Biochemist: The target is an acylphosphatase from Pseudomonadota, and the binder is a nanobody of 116 residues.

Target sequence: MARTVHVIVFGKVQGVGYRAWTEYKARMAGLSGWVRNRRDGTVEALFSGEPDVVDAMAQACSRGPRLSAVEDVVTTEREEEPAPGFQVLPTA

Starting design: EVQLVESGGGLVQPGRSLTLSCAASGFLSRYRVVGWYRQAPGKQRELVAAISSKEPYYADSVKGRFTISRDNAKNSIYLQMNSLRPEDTALYYCAAHNREKSKTYWGQGTQVTVSS

Backbone model:
């Protein structure tokens, strides 16, 4: 069964390559979903796929790319199933 | 581990305001991110708002209407809810995220009902 989680990443996470890093990691892991910056300074993502893979991706978000300084990551279960593939969405 | 107690819920008419409060046992400053979730009947719990040291997040459905704040000195978390709509009817939970243990602590919830 696919599992979908909504993720909010807090910290120094914009302008540090976070979205590109997330897209790369999610695609390599075979996950569907998306990532975007938010105007409030957070990074928002949705990851969907194999439960263990989704969990590992959410854990990886706590480290982020080299230049980031992640303060914390908040995950919430979602029922939605996004379209196949992984996208970078416009800033919201 | 922290215990959280929500208060301030009630029955209100659409368009009115409520302020929810959450009292934490222990030191709220130990938690980098705290927040509010809500759960309507038959639905999954959803993140409504969360706040880090200075940086708030709001779900799109409440953005512009709700304001989260925290007061570490008073061990309290607040949610100001303005322009309430029937869709905001839910049980509202205070939450604190422990990064080291990868665990979220929850309160028992306070009911908000928005109805004519």
């Amino acid at each position: 069964m696919a599992r979908t989680v909504h993720v909010i990443v807090f910290g120094k996470v914009q302008g540090v390559g976070y979205r590109a890093w997330t897209e790369y990691k999610a695609r390599m892991a075979g996950l569907s979903g998306w990532v975007r910056n938010r105007r409030d300074g957070t990074v928002e993502a949705l990851f969907s796929g194999e439960p263990d893979v989704v969990d590992a991706m959410a854990q990886a978000c706590s480290r982020g790319p080299r230049l980031s300084a992640v303060e914390d990551v908040v995950t919430t279960e979602r029922e939605e199933e996004p379209a196949p593939g992984f996208q970078v969405l416009p800033t919201a | 581990e922290v215990q959280l107690v929500e208060s301030g819920g009630g029955l209100v008419q659409p368009g009115r305001s409520l302020t929810l409060s959450c009292a934490a046992s222990g030191f709220l400053s130990r938690y980098r991110v705290v927040g509010w979730y809500r759960q309507a009947p038959g639905k999954q719990r959803e993140l409504v708002a969360a706040i880090s040291s200075k940086e708030p997040y709001y779900a799109d459905s409440v953005k512009g209407r709700f304001t989260i704040s925290r007061d570490n000195a008073k061990n309290s978390i607040y949610l100001q809810m303005n322009s309430l709509r029937p869709e905001d009817t839910a049980l509202y939970y205070c939450a604190a995220h422990n990064r080291e243990k990868s665990k979220t602590y929850w309160g028992q919830g306070t009911q908000v009902t928005v109805s004519s």

How does the starting design sit on the target?

Structural biologist: The structures and all effects on binding are computed, not measured, coming from a prediction model's assessment of the interface. Numbering runs sequentially along each chain, without an antibody scheme.

The nanobody lies mostly across the target's strands. Its V33 in CDR1 and A50, S52, E55 and Y57 in CDR2 gather around target F10. Binder R32, S52, S53 and the CDR3 residue R99 meet an acidic patch, target E71 and D72. From the framework, D60 forms salt bridges with target R36 and R38, while Y37 and Q44 reach target T76 and E79.

Biochemist: What does H97->R do in CDR3?

Structural biologist: It is expected to help. Histidine only grazes target D72, whereas the longer, positively charged arginine lies against it, forms a salt bridge and hydrogen-bonds to the backbone of target V73. These gains apparently outweigh lost contacts with target V74, T76 and A92. The substitution is carried forward.

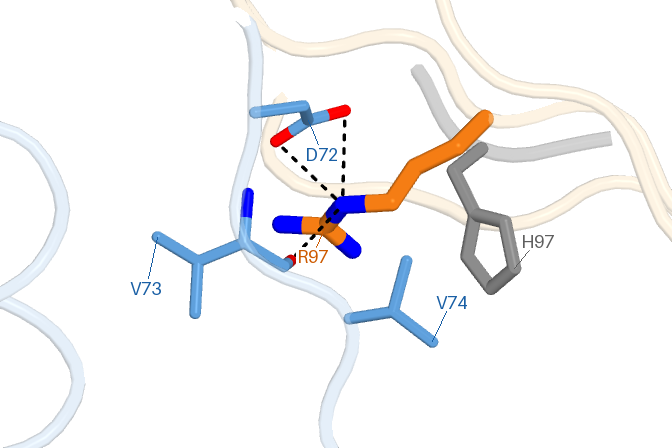
H97->R beside target D72, V73 and V74, with the old side chain gray, the new one orange and target residues blue. Dashes in these pictures mark polar contacts in a single prediction; a bond that most other predictions lack is treated as absent in the text.

Biochemist: And R97->P at the same position?

Structural biologist: This variant underperforms the best design so far in silico. Proline makes no lasting contact with the target, and binder R99 loses its hydrogen bonds to the backbone of target S62 and V70. Besides removing arginine's interactions, the rigid ring may reshape the loop. R97 stays.

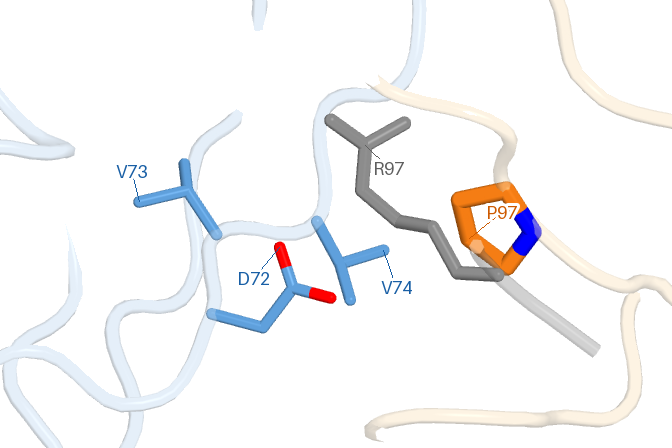
R97->P with target D72, V73 and V74.

Biochemist: How does S52->R fare in CDR2?

Structural biologist: It is predicted to be strongly deleterious. Serine fits against target F10 and hydrogen-bonds to target E71. With arginine, the nanobody cannot be placed reliably, so there are no new contacts to interpret. Perhaps this spot cannot accommodate such a long, charged group, even beside an acid.

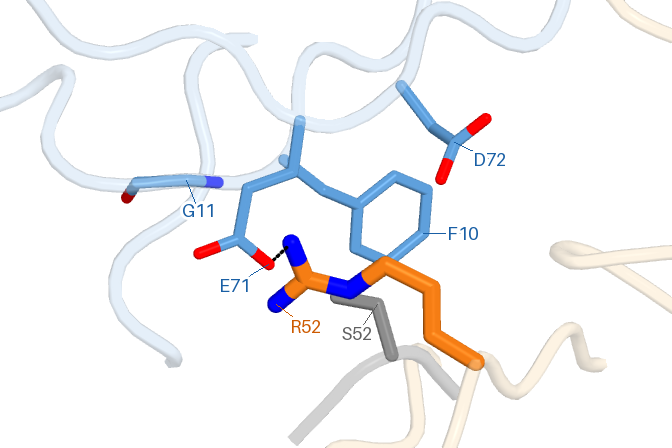
S52->R near target F10, G11, E71 and D72.

Biochemist: What about P56->A, also in CDR2?

Structural biologist: It outperforms the best design so far by a large margin in silico, and is kept. Both residues merely brush target D40, and although binder Y37 regains its contact with target T76, the contacts don't explain so large a change. Removing proline's backbone constraint might let the loop settle more comfortably.

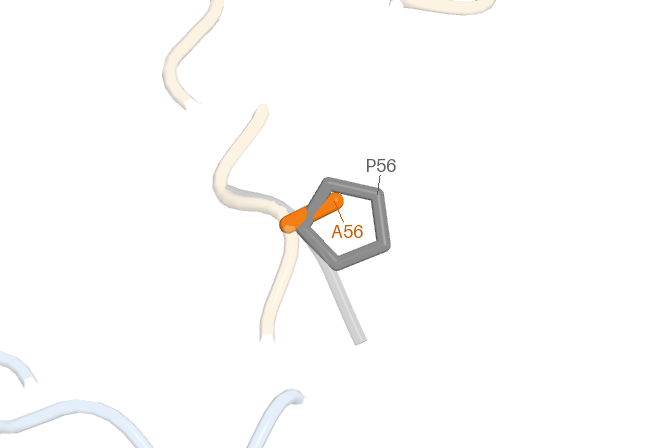
P56->A, with no target residue near enough to draw.

Biochemist: What happens with Y58->W, further along that loop?

Structural biologist: It is expected to hurt. Either residue hydrogen-bonds to target R38 through its own backbone, and binder E55 gains a contact with target G11. Nothing there accounts for the decline, though the larger ring may fit the nanobody's own surface less well.

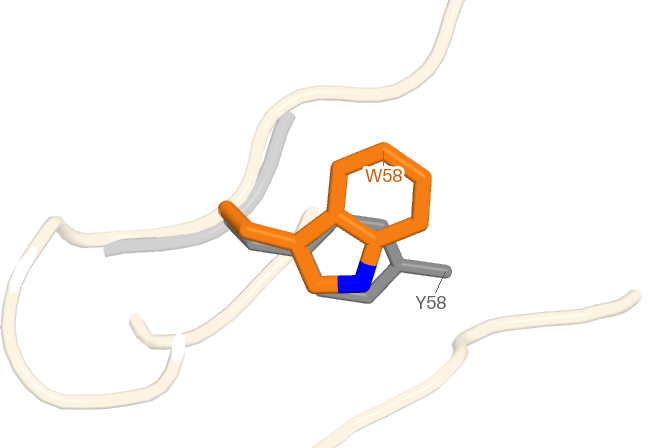
Y58->W, with no target residue within drawing distance.

Biochemist: And E55->Q in CDR2?

Structural biologist: That is predicted to be beneficial. Glutamate rests against target F10 and T42 and bonds to the backbone of G11, but puts a negative charge near target E71. Glutamine keeps those contacts and adds a hydrogen bond to the backbone of target G41. Relief of repulsion and the added bond probably both contribute. The best design so far now carries R97, A56 and Q55.

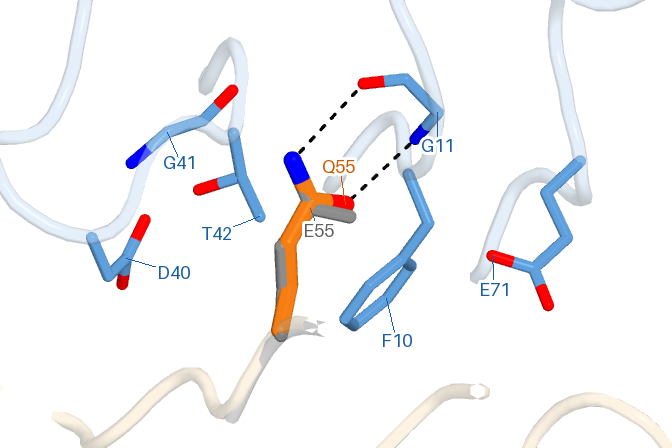
E55->Q among target F10, G11, G41, T42 and E71.

Biochemist: What comes of Y57->P in the same loop?

Structural biologist: The variant is inferior by the score. Tyrosine spans target I8, F10 and R38; proline retains I8 and F10 but meets T42 in place of R38. The backbone bond from binder Y58 to target R38 also disappears, as does binder Y37's contact with target T76. This suggests that tyrosine helps hold the segment against R38.

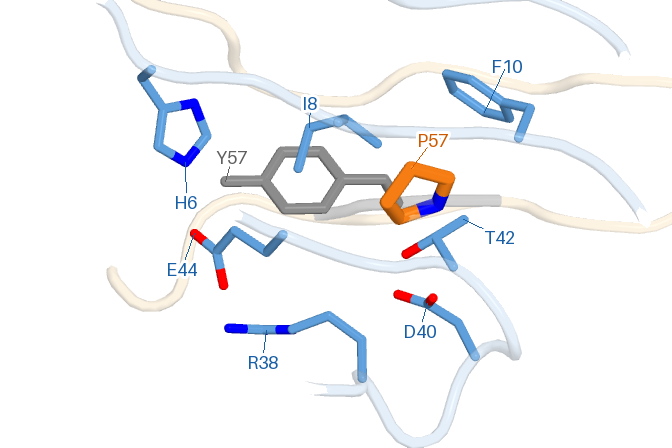
Y57->P facing target I8, F10, R38 and T42.

Biochemist: Over in CDR1, what does R32->N do?

Structural biologist: It is predicted to be neutral. Arginine leans on target E71, which the shorter asparagine hardly reaches, and binder Q55 loses contact with target F10. Those contacts seem dispensable here, but without a gain, R32 stays.

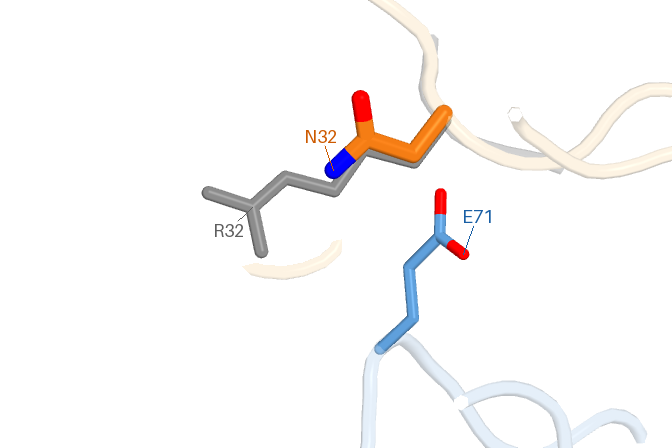
R32->N next to target E71.

Biochemist: Back in CDR2, how about Y58->Q?

Structural biologist: It is level with the best design so far by the score, and is not adopted. Glutamine preserves the hydrogen bond to target R38, which comes from the binder's backbone. An aromatic ring therefore looks unnecessary, although the tryptophan result shows that the side chain can still matter.

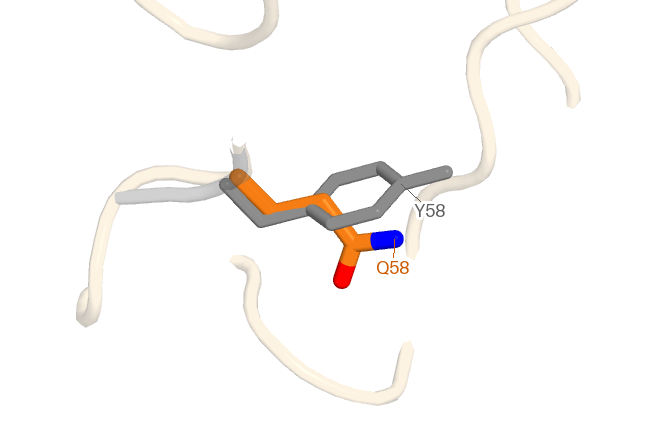
Y58->Q, with no target residue close enough to show.

Biochemist: And S53->K, in that loop too?

Structural biologist: It is expected neither to help nor to hurt. Serine hydrogen-bonds to target E71 through both backbone and side chain. Lysine keeps only the backbone bond and forms no salt bridge, while binder R32 gains a bond to the backbone of E71, possibly compensating. S53 remains.

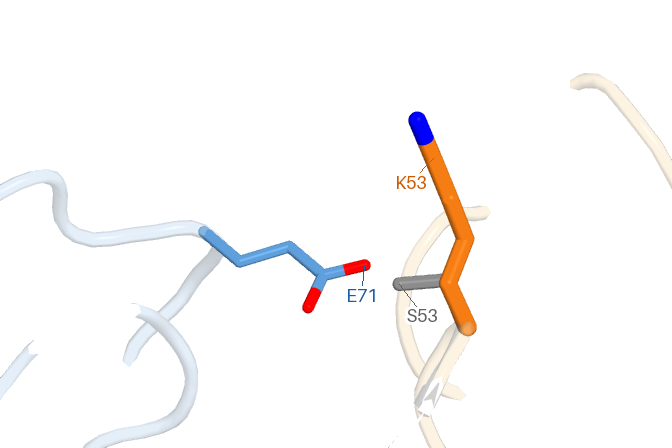
S53->K alongside target E71.

Biochemist: What is the effect of V33->P in CDR1?

Structural biologist: It performs about the same in silico, so valine stays. Valine touches target F10, D72 and V74, and proline gives up F10. Binder R97 loses its salt bridge to target D72, but binder R32 picks one up. One arginine may be standing in for the other, while R97 still bonds to the backbone of target V73.

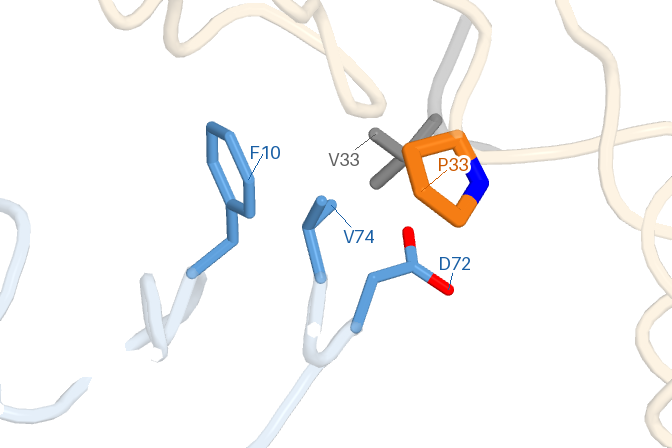
V33->P with target F10, D72 and V74.

Biochemist: How does R99->I fare in CDR3?

Structural biologist: It is predicted to be deleterious. Arginine lies along target E71 and D72 and donates hydrogen bonds to the backbone of V70 and E71. Isoleucine retains only the contact with D72. Its shorter hydrocarbon side chain cannot make those bonds, which is the likely cost.

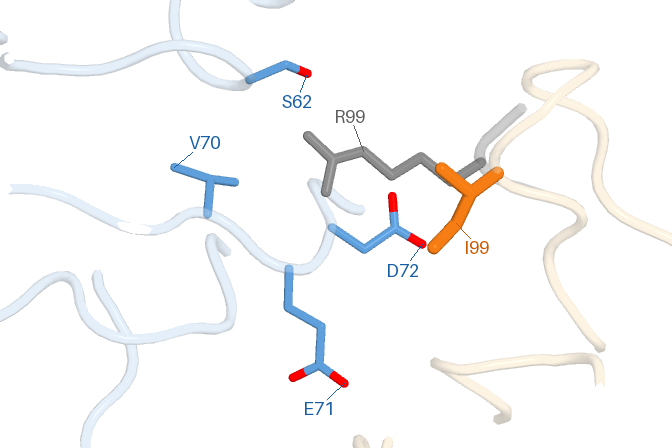
R99->I near target S62, V70, E71 and D72.

Biochemist: What about R97->S nearby?

Structural biologist: That underperforms in silico. Serine scarcely reaches target D72, and both the salt bridge and the bond to the backbone of target V73 vanish. Binder L47 gains contact with target V74, while binder R99 no longer rests against target E71. As with histidine and proline, the missing ingredient seems to be a long, positive hydrogen-bond donor.

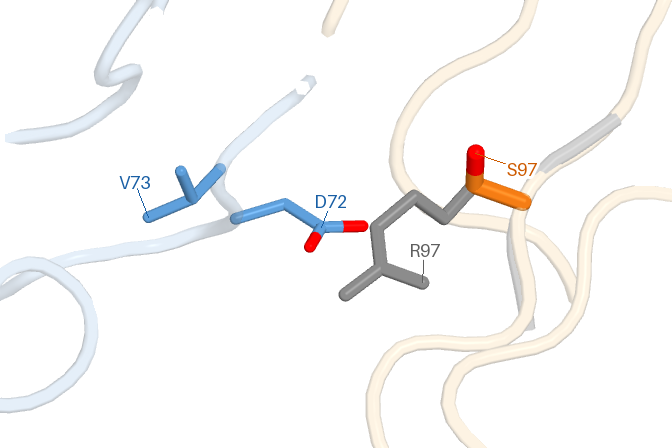
R97->S beside target D72 and V73.

Biochemist: What does S52->M do in CDR2?

Structural biologist: It is predicted to be neutral, and is not kept. Methionine lies against target F10 and E71. The hydrogen bonds from binder positions 52 and 53 to E71 are lost, but binder R32 and R99 form salt bridges with it, and binder Y57 trades target F10 for H6. The interface apparently can adjust to a larger, uncharged residue, so size alone is unlikely to explain the arginine result.

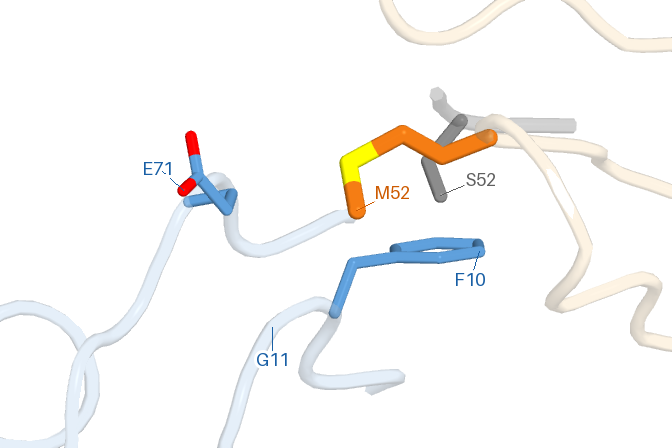
S52->M with target F10, G11 and E71.

Biochemist: And V33->E in CDR1?

Structural biologist: It is far inferior by the score. The nanobody adopts a different pose, in which glutamate touches target V74 and T75 and bonds to the backbone of T75, abandoning valine's contacts with F10 and D72. A carboxylate is probably unwelcome between an aromatic ring and another acid, where nonpolar proline is tolerated.

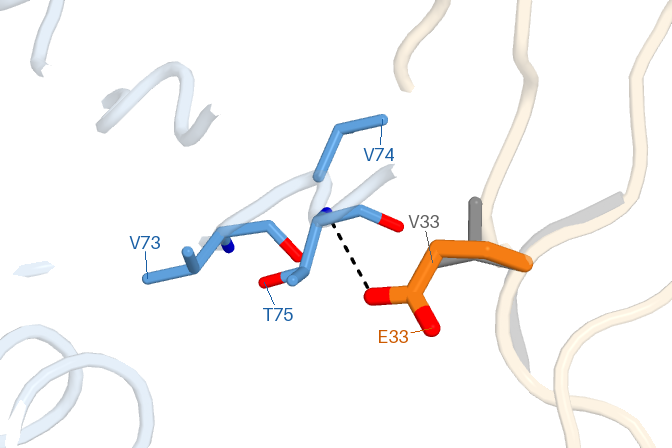
V33->E by target V73, V74 and T75, with the old binder overlaid on the new pose.

Biochemist: How does Y57->W compare in CDR2?

Structural biologist: It roughly matches the best design so far in silico. Tryptophan preserves tyrosine's contacts with target I8, F10 and R38 and extends to H6 and E44, while binder R99 loses its packing against target E71. Another aromatic ring seems to serve equally well, but covering more surface brings no predicted gain. Y57 stays.

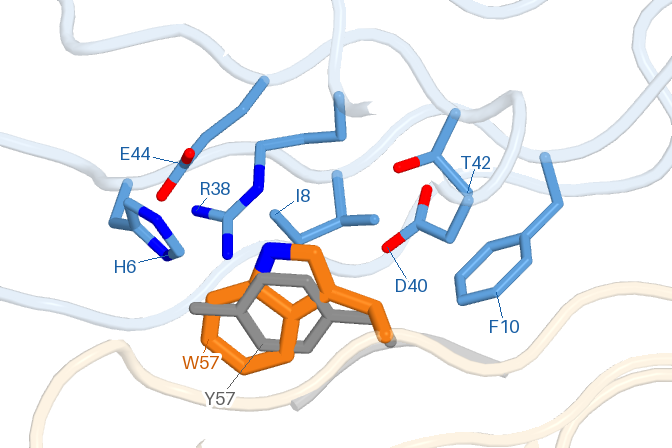
Y57->W facing target H6, I8, F10, R38 and E44.

Biochemist: And Y57->N?

Structural biologist: It is expected to hurt. Asparagine still touches target I8 and F10 and adds hydrogen bonds to target D40 and T42. However, it loses contact with target R38, and binder Y58's backbone bond to R38 goes too. Proline shares these losses and tryptophan avoids them, which points to the hold on R38 as the important difference.

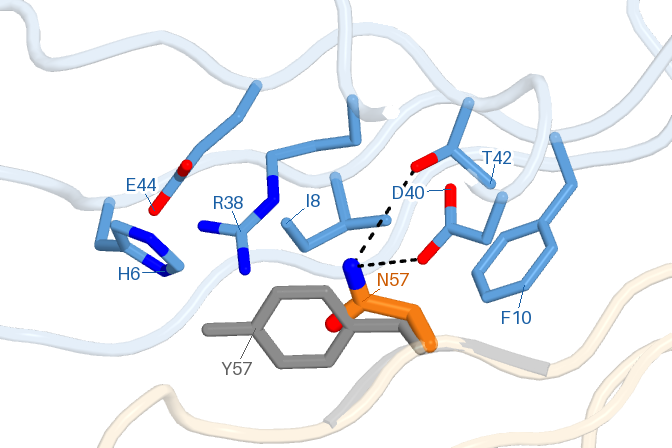
Y57->N among target I8, F10, R38, D40 and T42.

Biochemist: What happens with R99->L in CDR3?

Structural biologist: The variant is inferior by the score. Like isoleucine, leucine touches target D72 but lacks arginine's bonds to the backbone of target V70 and E71. Binder R97 also sits less snugly against D72. Two differently shaped hydrophobic residues giving the same outcome suggests that this site needs arginine's polar end.

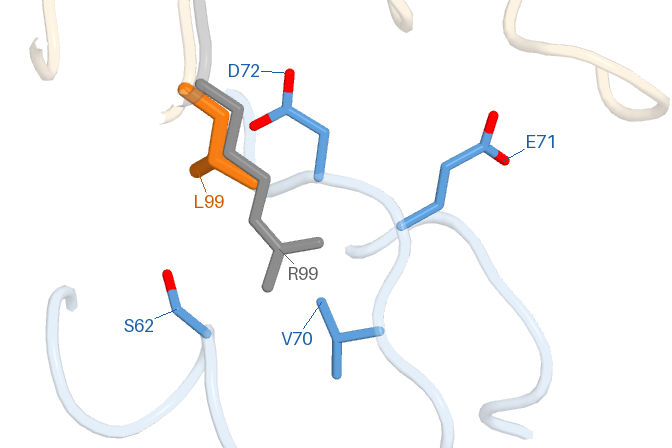
R99->L near target S62, V70, E71 and D72.

Biochemist: Which design is best overall?

Structural biologist: The one combining H97->R, P56->A and E55->Q. It far outperforms the starting design in silico, and its interface is predicted with confidence.

Final design: EVQLVESGGGLVQPGRSLTLSCAASGFLSRYRVVGWYRQAPGKQRELVAAISSKQAYYADSVKGRFTISRDNAKNSIYLQMNSLRPEDTALYYCAARNREKSKTYWGQGTQVTVSS

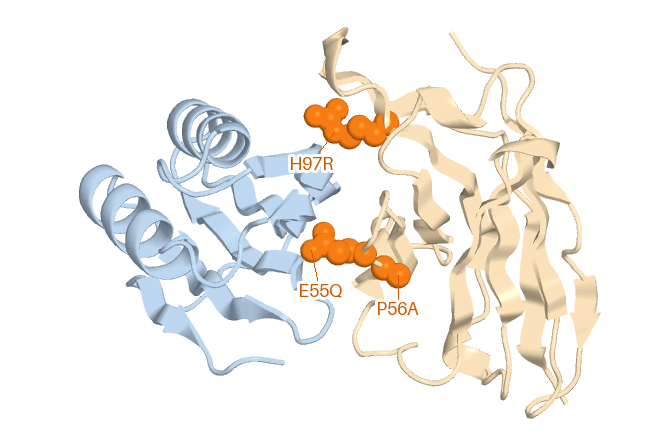
The whole final complex, with the target pale blue, the binder pale orange and side chains that differ from the start as orange spheres.

Biochemist: So what does this target want from a binder?

Structural biologist: The predictions favor arginines at binder positions 97 and 99, which complement the acidic stretch from target V70 to V73 and hydrogen-bond to its backbone. Around target F10, they favor a small nonpolar residue at binder 33, an uncharged one at 52, and a neutral amide over an acid at 55. Alanine is strongly preferred to proline at 56, perhaps for the loop's shape. Position 57 does best with an aromatic ring that reaches target R38 and preserves the backbone bond from binder 58. Binder D60's salt bridges persist, though no variant tests them, and positions 32, 53 and 58 allow some polar alternatives.

The predictions argue most strongly against glutamate at binder 33 and arginine at 52. They also disfavor proline or asparagine at 57, tryptophan at 58, short side chains at 97 and aliphatic ones at 99.